The target is a DUF3168 domain-containing protein from Accumulibacter sp., or possibly one domain of it. The site is an exposed strand edge, flanked by helices and loops, and the binder is an 86-residue minibinder.

Target sequence: MIAAIIARLLAEVPAFKLVAGAAGFQRATENNPPATPAAYVFTVDEAGDTDTDLDDGEGQLVRVTLAIVLVVRNVADATGEAAETDMDALRGQVRAALLGWSIDPEHELLARRQSTLAAFRDGHMWWQETWTTAYYDEGA

Starting binder: LSEADRLPFLRIETEDPRGRTDLAIVKVDPDATDEEIAELALSFAPAVASYELYRSEVDGRPRITMIMIVSDDGAIYRAILGRIAR

Predicted starting complex, target first:
């Protein structure tokens, strides 16, 4: 799942120099990303859906919440205005690449649930998005 | 660009000592030297204990193809250059 989203973002958003997972994100929070513009994609939560309209004898719907964190850098921009413009463009491209896209036939279409400014420091603007999908876990 | 003329990238697979894995893909400047490619790969590890560069010949010239990195905490970073598909 995560690898497929990483590949999709690289293919559809040519501005990204780096797309990575959870370990890359942790490192980037400690030392800034090694390349920008960057995207970090990782699972935040997986929950069995207790609102089951499905045939209970055949498995469980699993709802997946993903984080997609975007980072841009502009060291010449102390006010953040150039970074805001770059970030707005990236967010639009990410939306175009992912909204209504299916990772594979077993996953529901991706939907964006939240998008918010997370931080601005050291010439880096950090934007955090929450995205959702789901799959049916048959157990066997 | 066609699939045969794809821009170079590093695919970096990480495995920590507990067997947990992660992925990073970073685009590489088409004009980057092997030294710049190695420096980029090394920047993904927090503290490098050791590393090894792997090269193979492409059109009679040695080209970096993989970097294996071991960090001080024992995590392994396997960085593969996806320069040209054959």
């Amino acid at each position: 799942m995560i690898a497929a989203i990483i590949a999709r973002l690289l293919a559809e958003v040519p501005a990204f120099k780096l797309v990575a997972g959870a370990a890359g994100f942790q490192r980037a929070t400690e030392n800034n990303p090694p390349a920008t513009p960057a995207a970090y994609v990782f699972t935040v939560d997986e929950a069995g859906d207790t609102d089951t309209d499905l045939d209970d004898g055949e498995g469980q719907l699993v709802r997946v919440t993903l984080a997609i964190v975007l980072v841009v850098r502009n060291v010449a921009d102390a006010t953040g205005e150039a970074a805001e413009t770059d970030m707005d463009a990236l967010r639009g491209q990410v939306r175009a690449a992912l909204l209504g896209w299916s990772i594979d036939p077993e996953h529901e279409l991706l939907a964006r649930r939240q998008s918010t400014l997370a931080a601005f420091r050291d010439g880096h603007m950090w934007w955090q998005e929450t995205w959702t999908t789901a799959y049916y876990d048959e157990g066997a | 660009l066609s699939e045969a003329d794809r821009l170079p990238f590093l695919r970096i697979e990480t495995e920590d000592p507990r067997g947990r894995t992660d992925l990073a893909i970073v685009k590489v400047d088409p004009d980057a030297t092997d030294e710049e490619i190695a420096e980029l790969a090394l920047s993904f590890a927090p503290a490098v204990a050791s590393y090894e560069l792997y090269r193979s010949e492409v059109d009679g010239r040695p080209r970096i193809t993989m970097i294996m990195i071991v960090s001080d905490d024992g995590a392994i970073y396997r960085a593969i250059l996806g320069r040209i598909a054959r």

In the starting model, the binder's second strand lay along the target's edge, with Leu23, Ile25 and Lys27 making backbone hydrogen bonds to target Gly21, Val19 and Lys17. The end of the binder's first helix sat near target Arg27 and Pro34. Every structure and binding effect here, however plausible, is a computed prediction rather than a measurement. A script made each candidate by substituting residues in the best design so far, the incumbent.

The first candidate was I69T. The predicted outcome was a large loss of affinity. Ile69, on the binder's fourth strand, had no steady target contact, yet threonine left the complex without a reliable model. The contacts do not explain why.

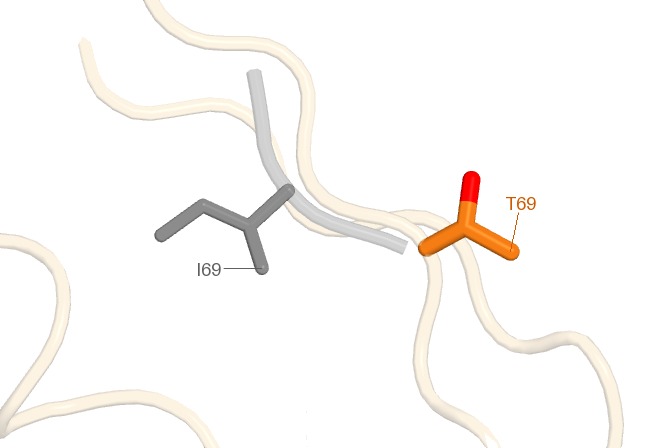
I69T laid onto the earlier design's pose, with the old side chain gray and the new one orange; target residues, blue in these close-ups, are too distant to appear. In every panel, a dashed line is a polar contact in that particular model; only those that persist from model to model count as bonds in the text.

The computed verdict on S43H was improved binding. The binder's Ser43 had hydrogen-bonded through its backbone to target Arg27, whereas histidine rested against target Pro34. Flat rings stack well on proline, which may have outweighed the loss of that bond and a similar one from binder Phe44. This became the incumbent.

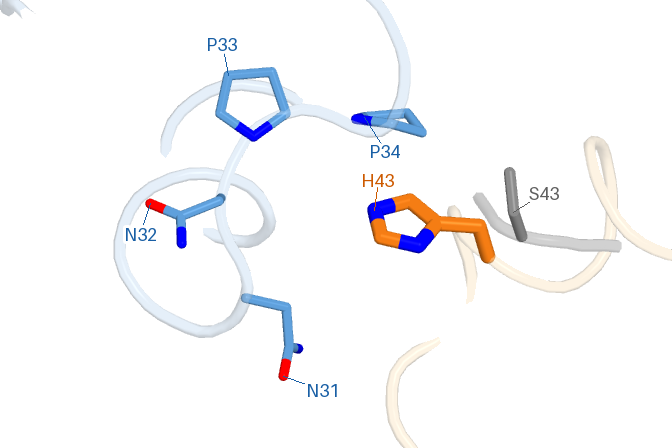
S43H with target Asn31, Asn32, Pro33 and Pro34.

Relative to the incumbent, F44E greatly weakened the predicted association. The binder's Phe44 had covered target Leu18 and Pro34, and with glutamate no dependable arrangement emerged. A charged group is probably a poor substitute on such a greasy patch.

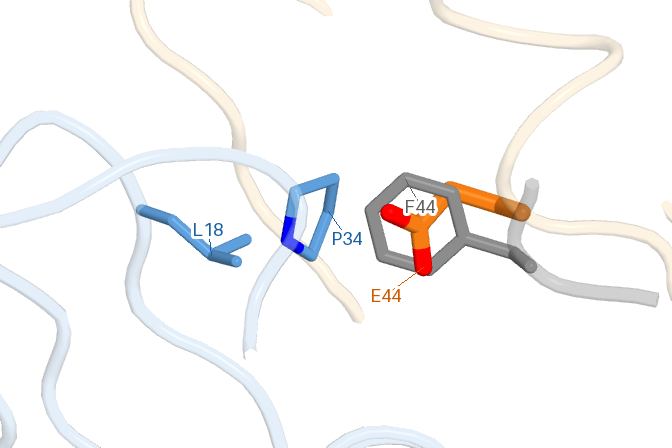
F44E with target Leu18 and Pro34.

Next came I25F+L40S, with a steep predicted drop in affinity. Binder Ile25 had nestled against target Ile6 and Leu10, and binder Leu40 against Pro34. The variant could not be placed with confidence. Crowding by the ring or lost hydrophobic cover could each be responsible.

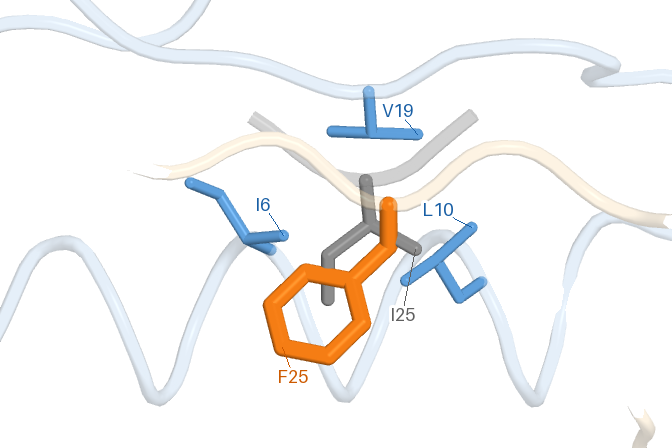
I25F with target Ile6, Leu10 and Val19.

The modelled verdict on D22E+F44S+A45L was sharply reduced binding. Binder Asp22 had hydrogen-bonded to the backbone of target Ala22, Ala23 and Gly24, Phe44 had covered Leu18 and Pro34, and Ala45 had grazed Arg27. No convincing complex remained, and the blame cannot be divided among the substitutions.

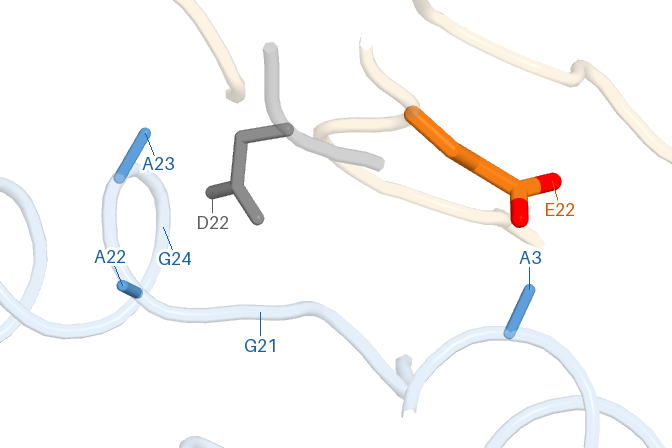
D22E with target Ala3, Gly21, Ala22, Ala23 and Gly24.

I25V+V26I+S71A strengthened the predicted association and took over as incumbent. In the binder, Val25 kept the backbone bond to target Val19 and the contact with Leu10, but let go of Ile6. Ile26 reached beyond target Leu18 to Pro34 and Ala35, while position 71 stayed out of contact.

Elsewhere, binder Phe9 and Arg86 met target Leu10, Phe44 met Gly24, and Lys27 lost its hold on Pro14 and Phe16. Isoleucine's wider reach is an attractive explanation, but no substitution was tested alone.

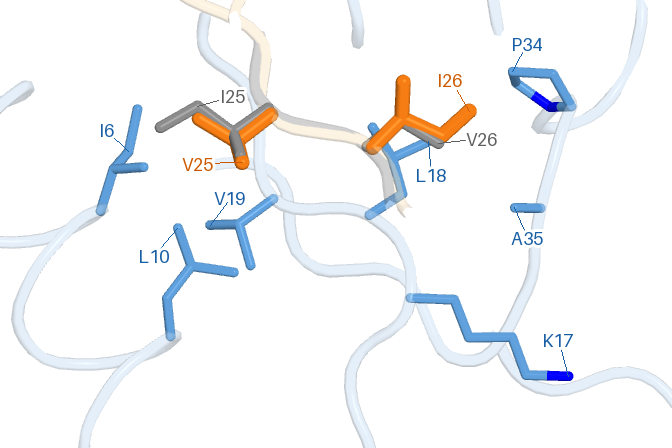
I25V+V26I with target Ile6, Leu10, Lys17, Leu18, Val19, Pro34 and Ala35.

For A49V, the prediction was a large loss of affinity. Neither residue at this position on the binder's third strand steadily touched the target, so the effect was presumably indirect. Binder Phe9 and Arg86 left target Leu10, and Phe44 traded Gly24 for Pro34. Lys27 regained its bonds to the target's Pro14 and Phe16, evidently without compensating.

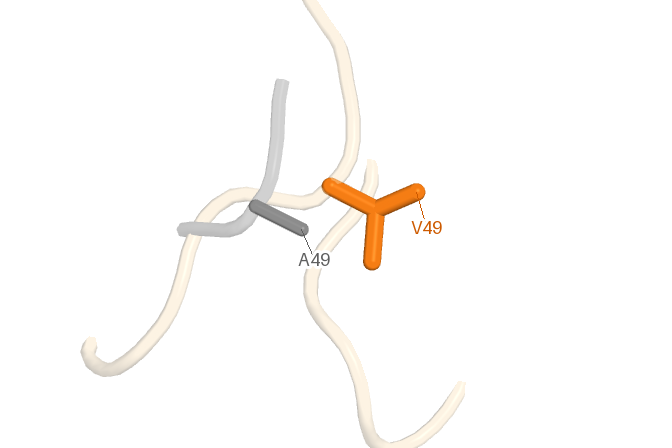
A49V, with the old binder laid onto the new pose and no target residue near enough to draw.

The verdict on D5E+I69T was better predicted binding, and both substitutions were carried forward. Neither position had steady target contact before or after. Binder Phe44 picked up target Ala20 and Arg86 released Pro14, which hardly explains the gain. I69T had fared badly alone, so its effect apparently depended on the surrounding sequence.

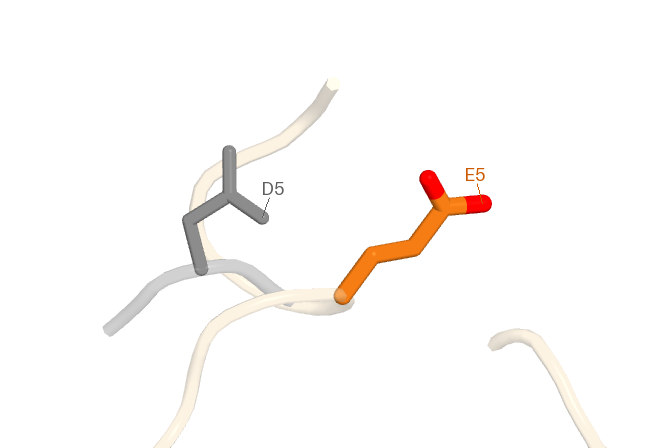
D5E, with the old binder laid onto the new pose and no target residue near enough to draw.

D22E, now alone, severely weakened the modelled association. The binder's aspartate had bonded to the backbone of target Ala22 and Ala23, at the start of a helix, where exposed amide groups welcome a carboxylate. Glutamate gave no trustworthy pose. It has the same charge, so its extra length probably spoiled the geometry.

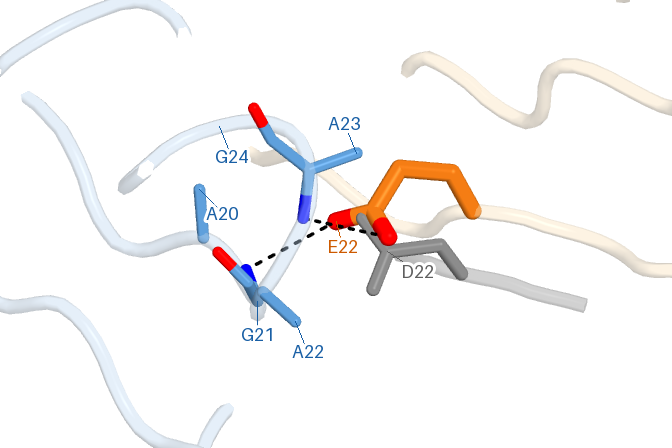
D22E with target Ala20, Gly21, Ala22, Ala23 and Gly24.

Then came A24M+R86I, for which computed affinity fell heavily. Binder Met24 added target Leu18 to the Ala20 contact that alanine had made, while Phe44 lost both, suggesting competition for the same space. Ile86 touched target Leu10 and Ala11 but lacked arginine's hydrogen bond to the Leu10 backbone. Binder Asp22 regained its bond to Gly24. Either substitution could have done the damage.

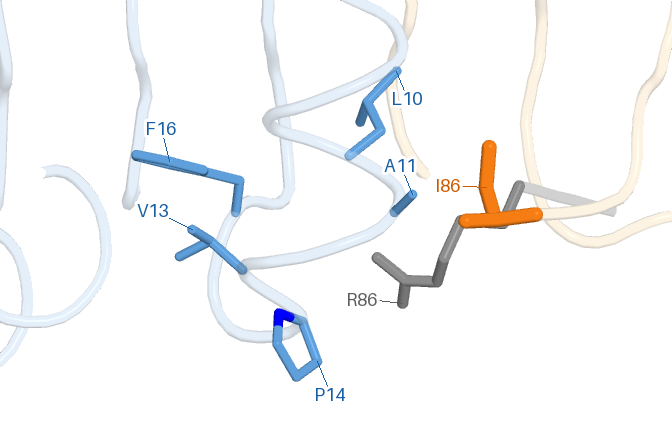
R86I with target Leu10, Ala11, Val13, Pro14 and Phe16.

The computed verdict on L42R was much poorer binding. Both residues at this binder helix position only brushed target Arg27, but the binder shifted. Its Arg86 left target Leu10, while new contacts formed with Pro14, Pro34 and Val44. Repulsion between the arginines or disturbed helix packing might be the cause.

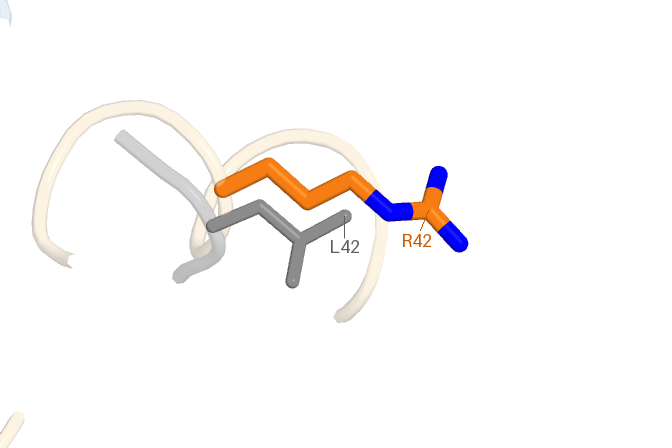
L42R, with no target residue near enough to draw.

The reversion H43S greatly weakened the predicted association. It removed the binder ring that rested on target Pro34, and the model no longer settled on a reliable pose. Serine had been workable in the starting design, so the incumbent seems to have become more reliant on histidine.

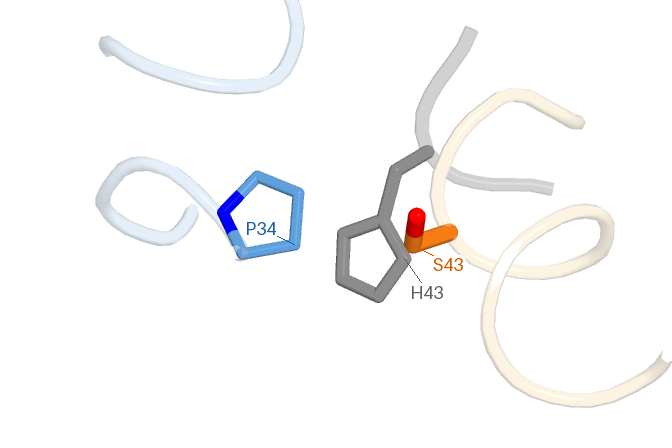
H43S with target Pro34.

For V25L+K27R, the prediction was essentially no change in affinity, and the incumbent stayed. Both binder positions kept their backbone bonds, with Leu25 reaching target Ile6 as well as Leu10, and Arg27 lying against Lys17 as lysine had. Binder Phe9 also met Lys17, and Arg86 bonded to the backbone of target Val13 and Pro14. Extra contacts did not add up to a better design.

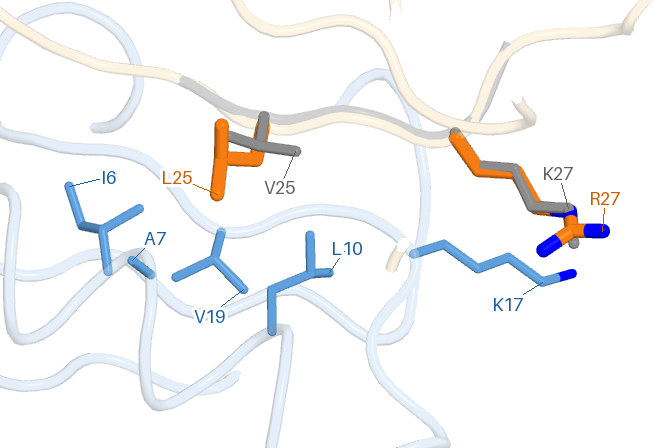
V25L+K27R with target Ile6, Ala7, Leu10, Lys17 and Val19.

The modelled verdict on L23Q+F44Y+A45V was greatly reduced binding. Binder Gln23 kept leucine's contacts but put a polar group against the target's nonpolar Ala3 and Ile6. Tyr44 held only target Gly24, giving up Leu18 and Ala20. Val45 lost alanine's backbone bond to target Arg27, and Arg86 came away from Leu10. Any of these could have contributed.

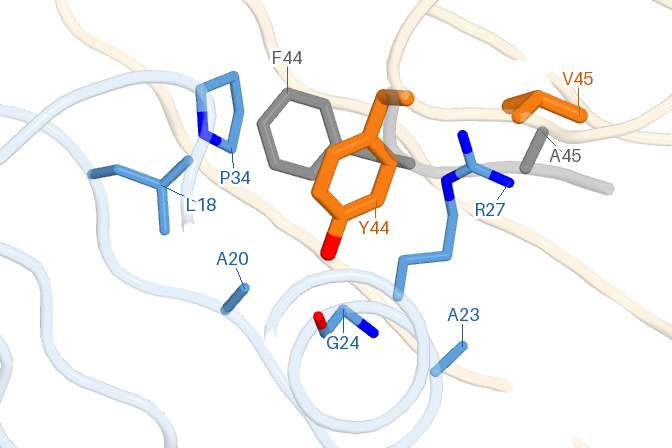
F44Y+A45V, with the old binder laid onto the new pose, beside target Leu18, Ala20, Ala23, Gly24, Arg27 and Pro34.

Against the incumbent, L23M+F44L made the predicted association far weaker. Binder Leu23 had sat on target Ala3 and Ile6, and Phe44 on Leu18, Ala20 and Gly24. Both replacements were hydrophobic, yet no credible complex formed, suggesting that shape matters at one or both positions.

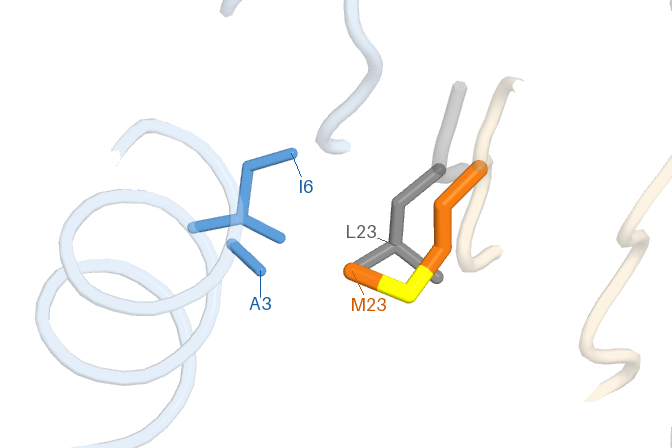
L23M with target Ala3 and Ile6.

A45S+P46A+A47L brought a large predicted loss of affinity. This binder loop had passed target Arg27, bonding to it through the Ala45 backbone and skimming it with Pro46 and Ala47. The variant's placement was uncertain, perhaps because the loop changed shape or lost the stiffness that proline provides.

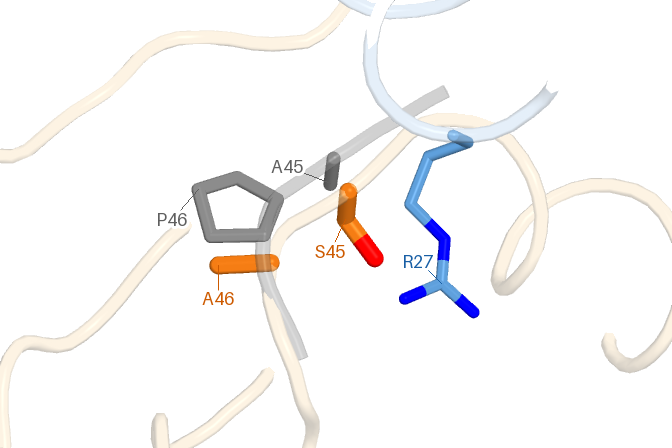
A45S+P46A with target Arg27.

The computed verdict on F44Y alone was sharply reduced binding. Again the binder's tyrosine kept target Gly24 but lost Leu18 and Ala20, and Arg86 lost its bond to Leu10. A single added hydroxyl was enough, probably because this nonpolar patch has neither room nor a partner for it.

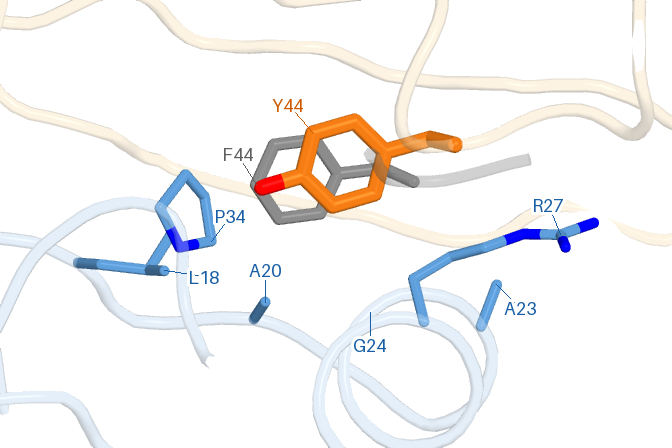
F44Y with target Leu18, Ala20, Ala23, Gly24, Arg27 and Pro34.

A45S+P46Y+R86H weakened the predicted association, though less drastically. Binder Ser45 lost the backbone bond to target Arg27, and Tyr46 grazed Gln26 instead of Arg27. His86 kept only a faint touch on target Leu10, without arginine's hydrogen bond. New contacts from binder Leu40 and Phe44 to Pro34 apparently did not offset these losses.

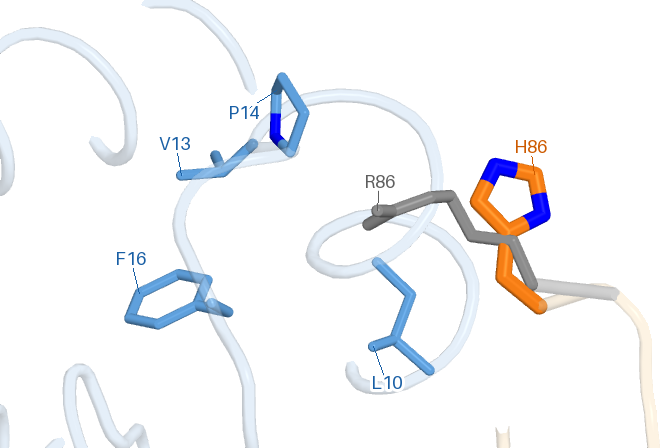
R86H with target Leu10, Val13, Pro14 and Phe16.

The best design overall therefore carried D5E+I25V+V26I+S43H+I69T+S71A. It was predicted to bind far better than the start, with a confidently modelled interface.

Final binder: LSEAERLPFLRIETEDPRGRTDLAVIKVDPDATDEEIAELALHFAPAVASYELYRSEVDGRPRITMIMTVADDGAIYRAILGRIAR

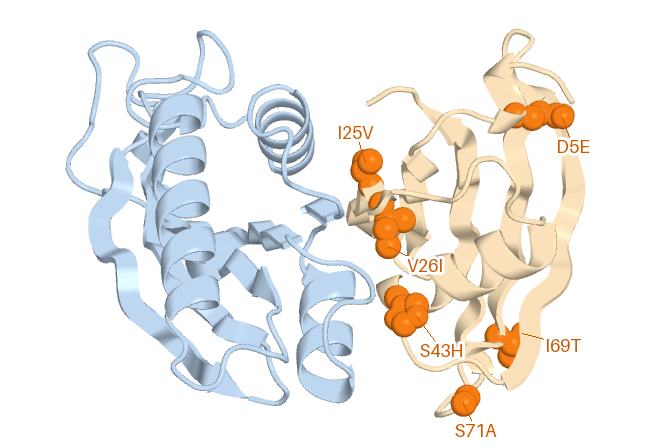
The final complex, with the target pale blue, the binder pale orange and side chains that differ from the start as orange spheres.

For this target, the predictions favor a binder strand paired with Lys17, Val19 and Gly21, led by a short aspartate at binder position 22 to cap the neighboring target helix. Along that strand, the best design used Leu23 against target Ala3 and Ile6, a small Ala24 over Ala20, an aliphatic residue at 25 against Leu10, and Ile26 across Leu18, Pro34 and Ala35. Binder position 27 appeared to accept lysine or arginine.

From the binder's helix, the models most clearly prefer His43 on target Pro34 and Phe44 over Leu18, Ala20 and Gly24. On weaker evidence from combined substitutions, they also favor keeping the binder's Ala45 loop beside target Arg27, and Arg86 bonded to the Leu10 backbone. They argue against glutamate at binder position 22, arginine at 42, serine at 43, charged or hydroxyl-bearing side chains at 44, and valine at 49, even though that last position made no steady contact with the target.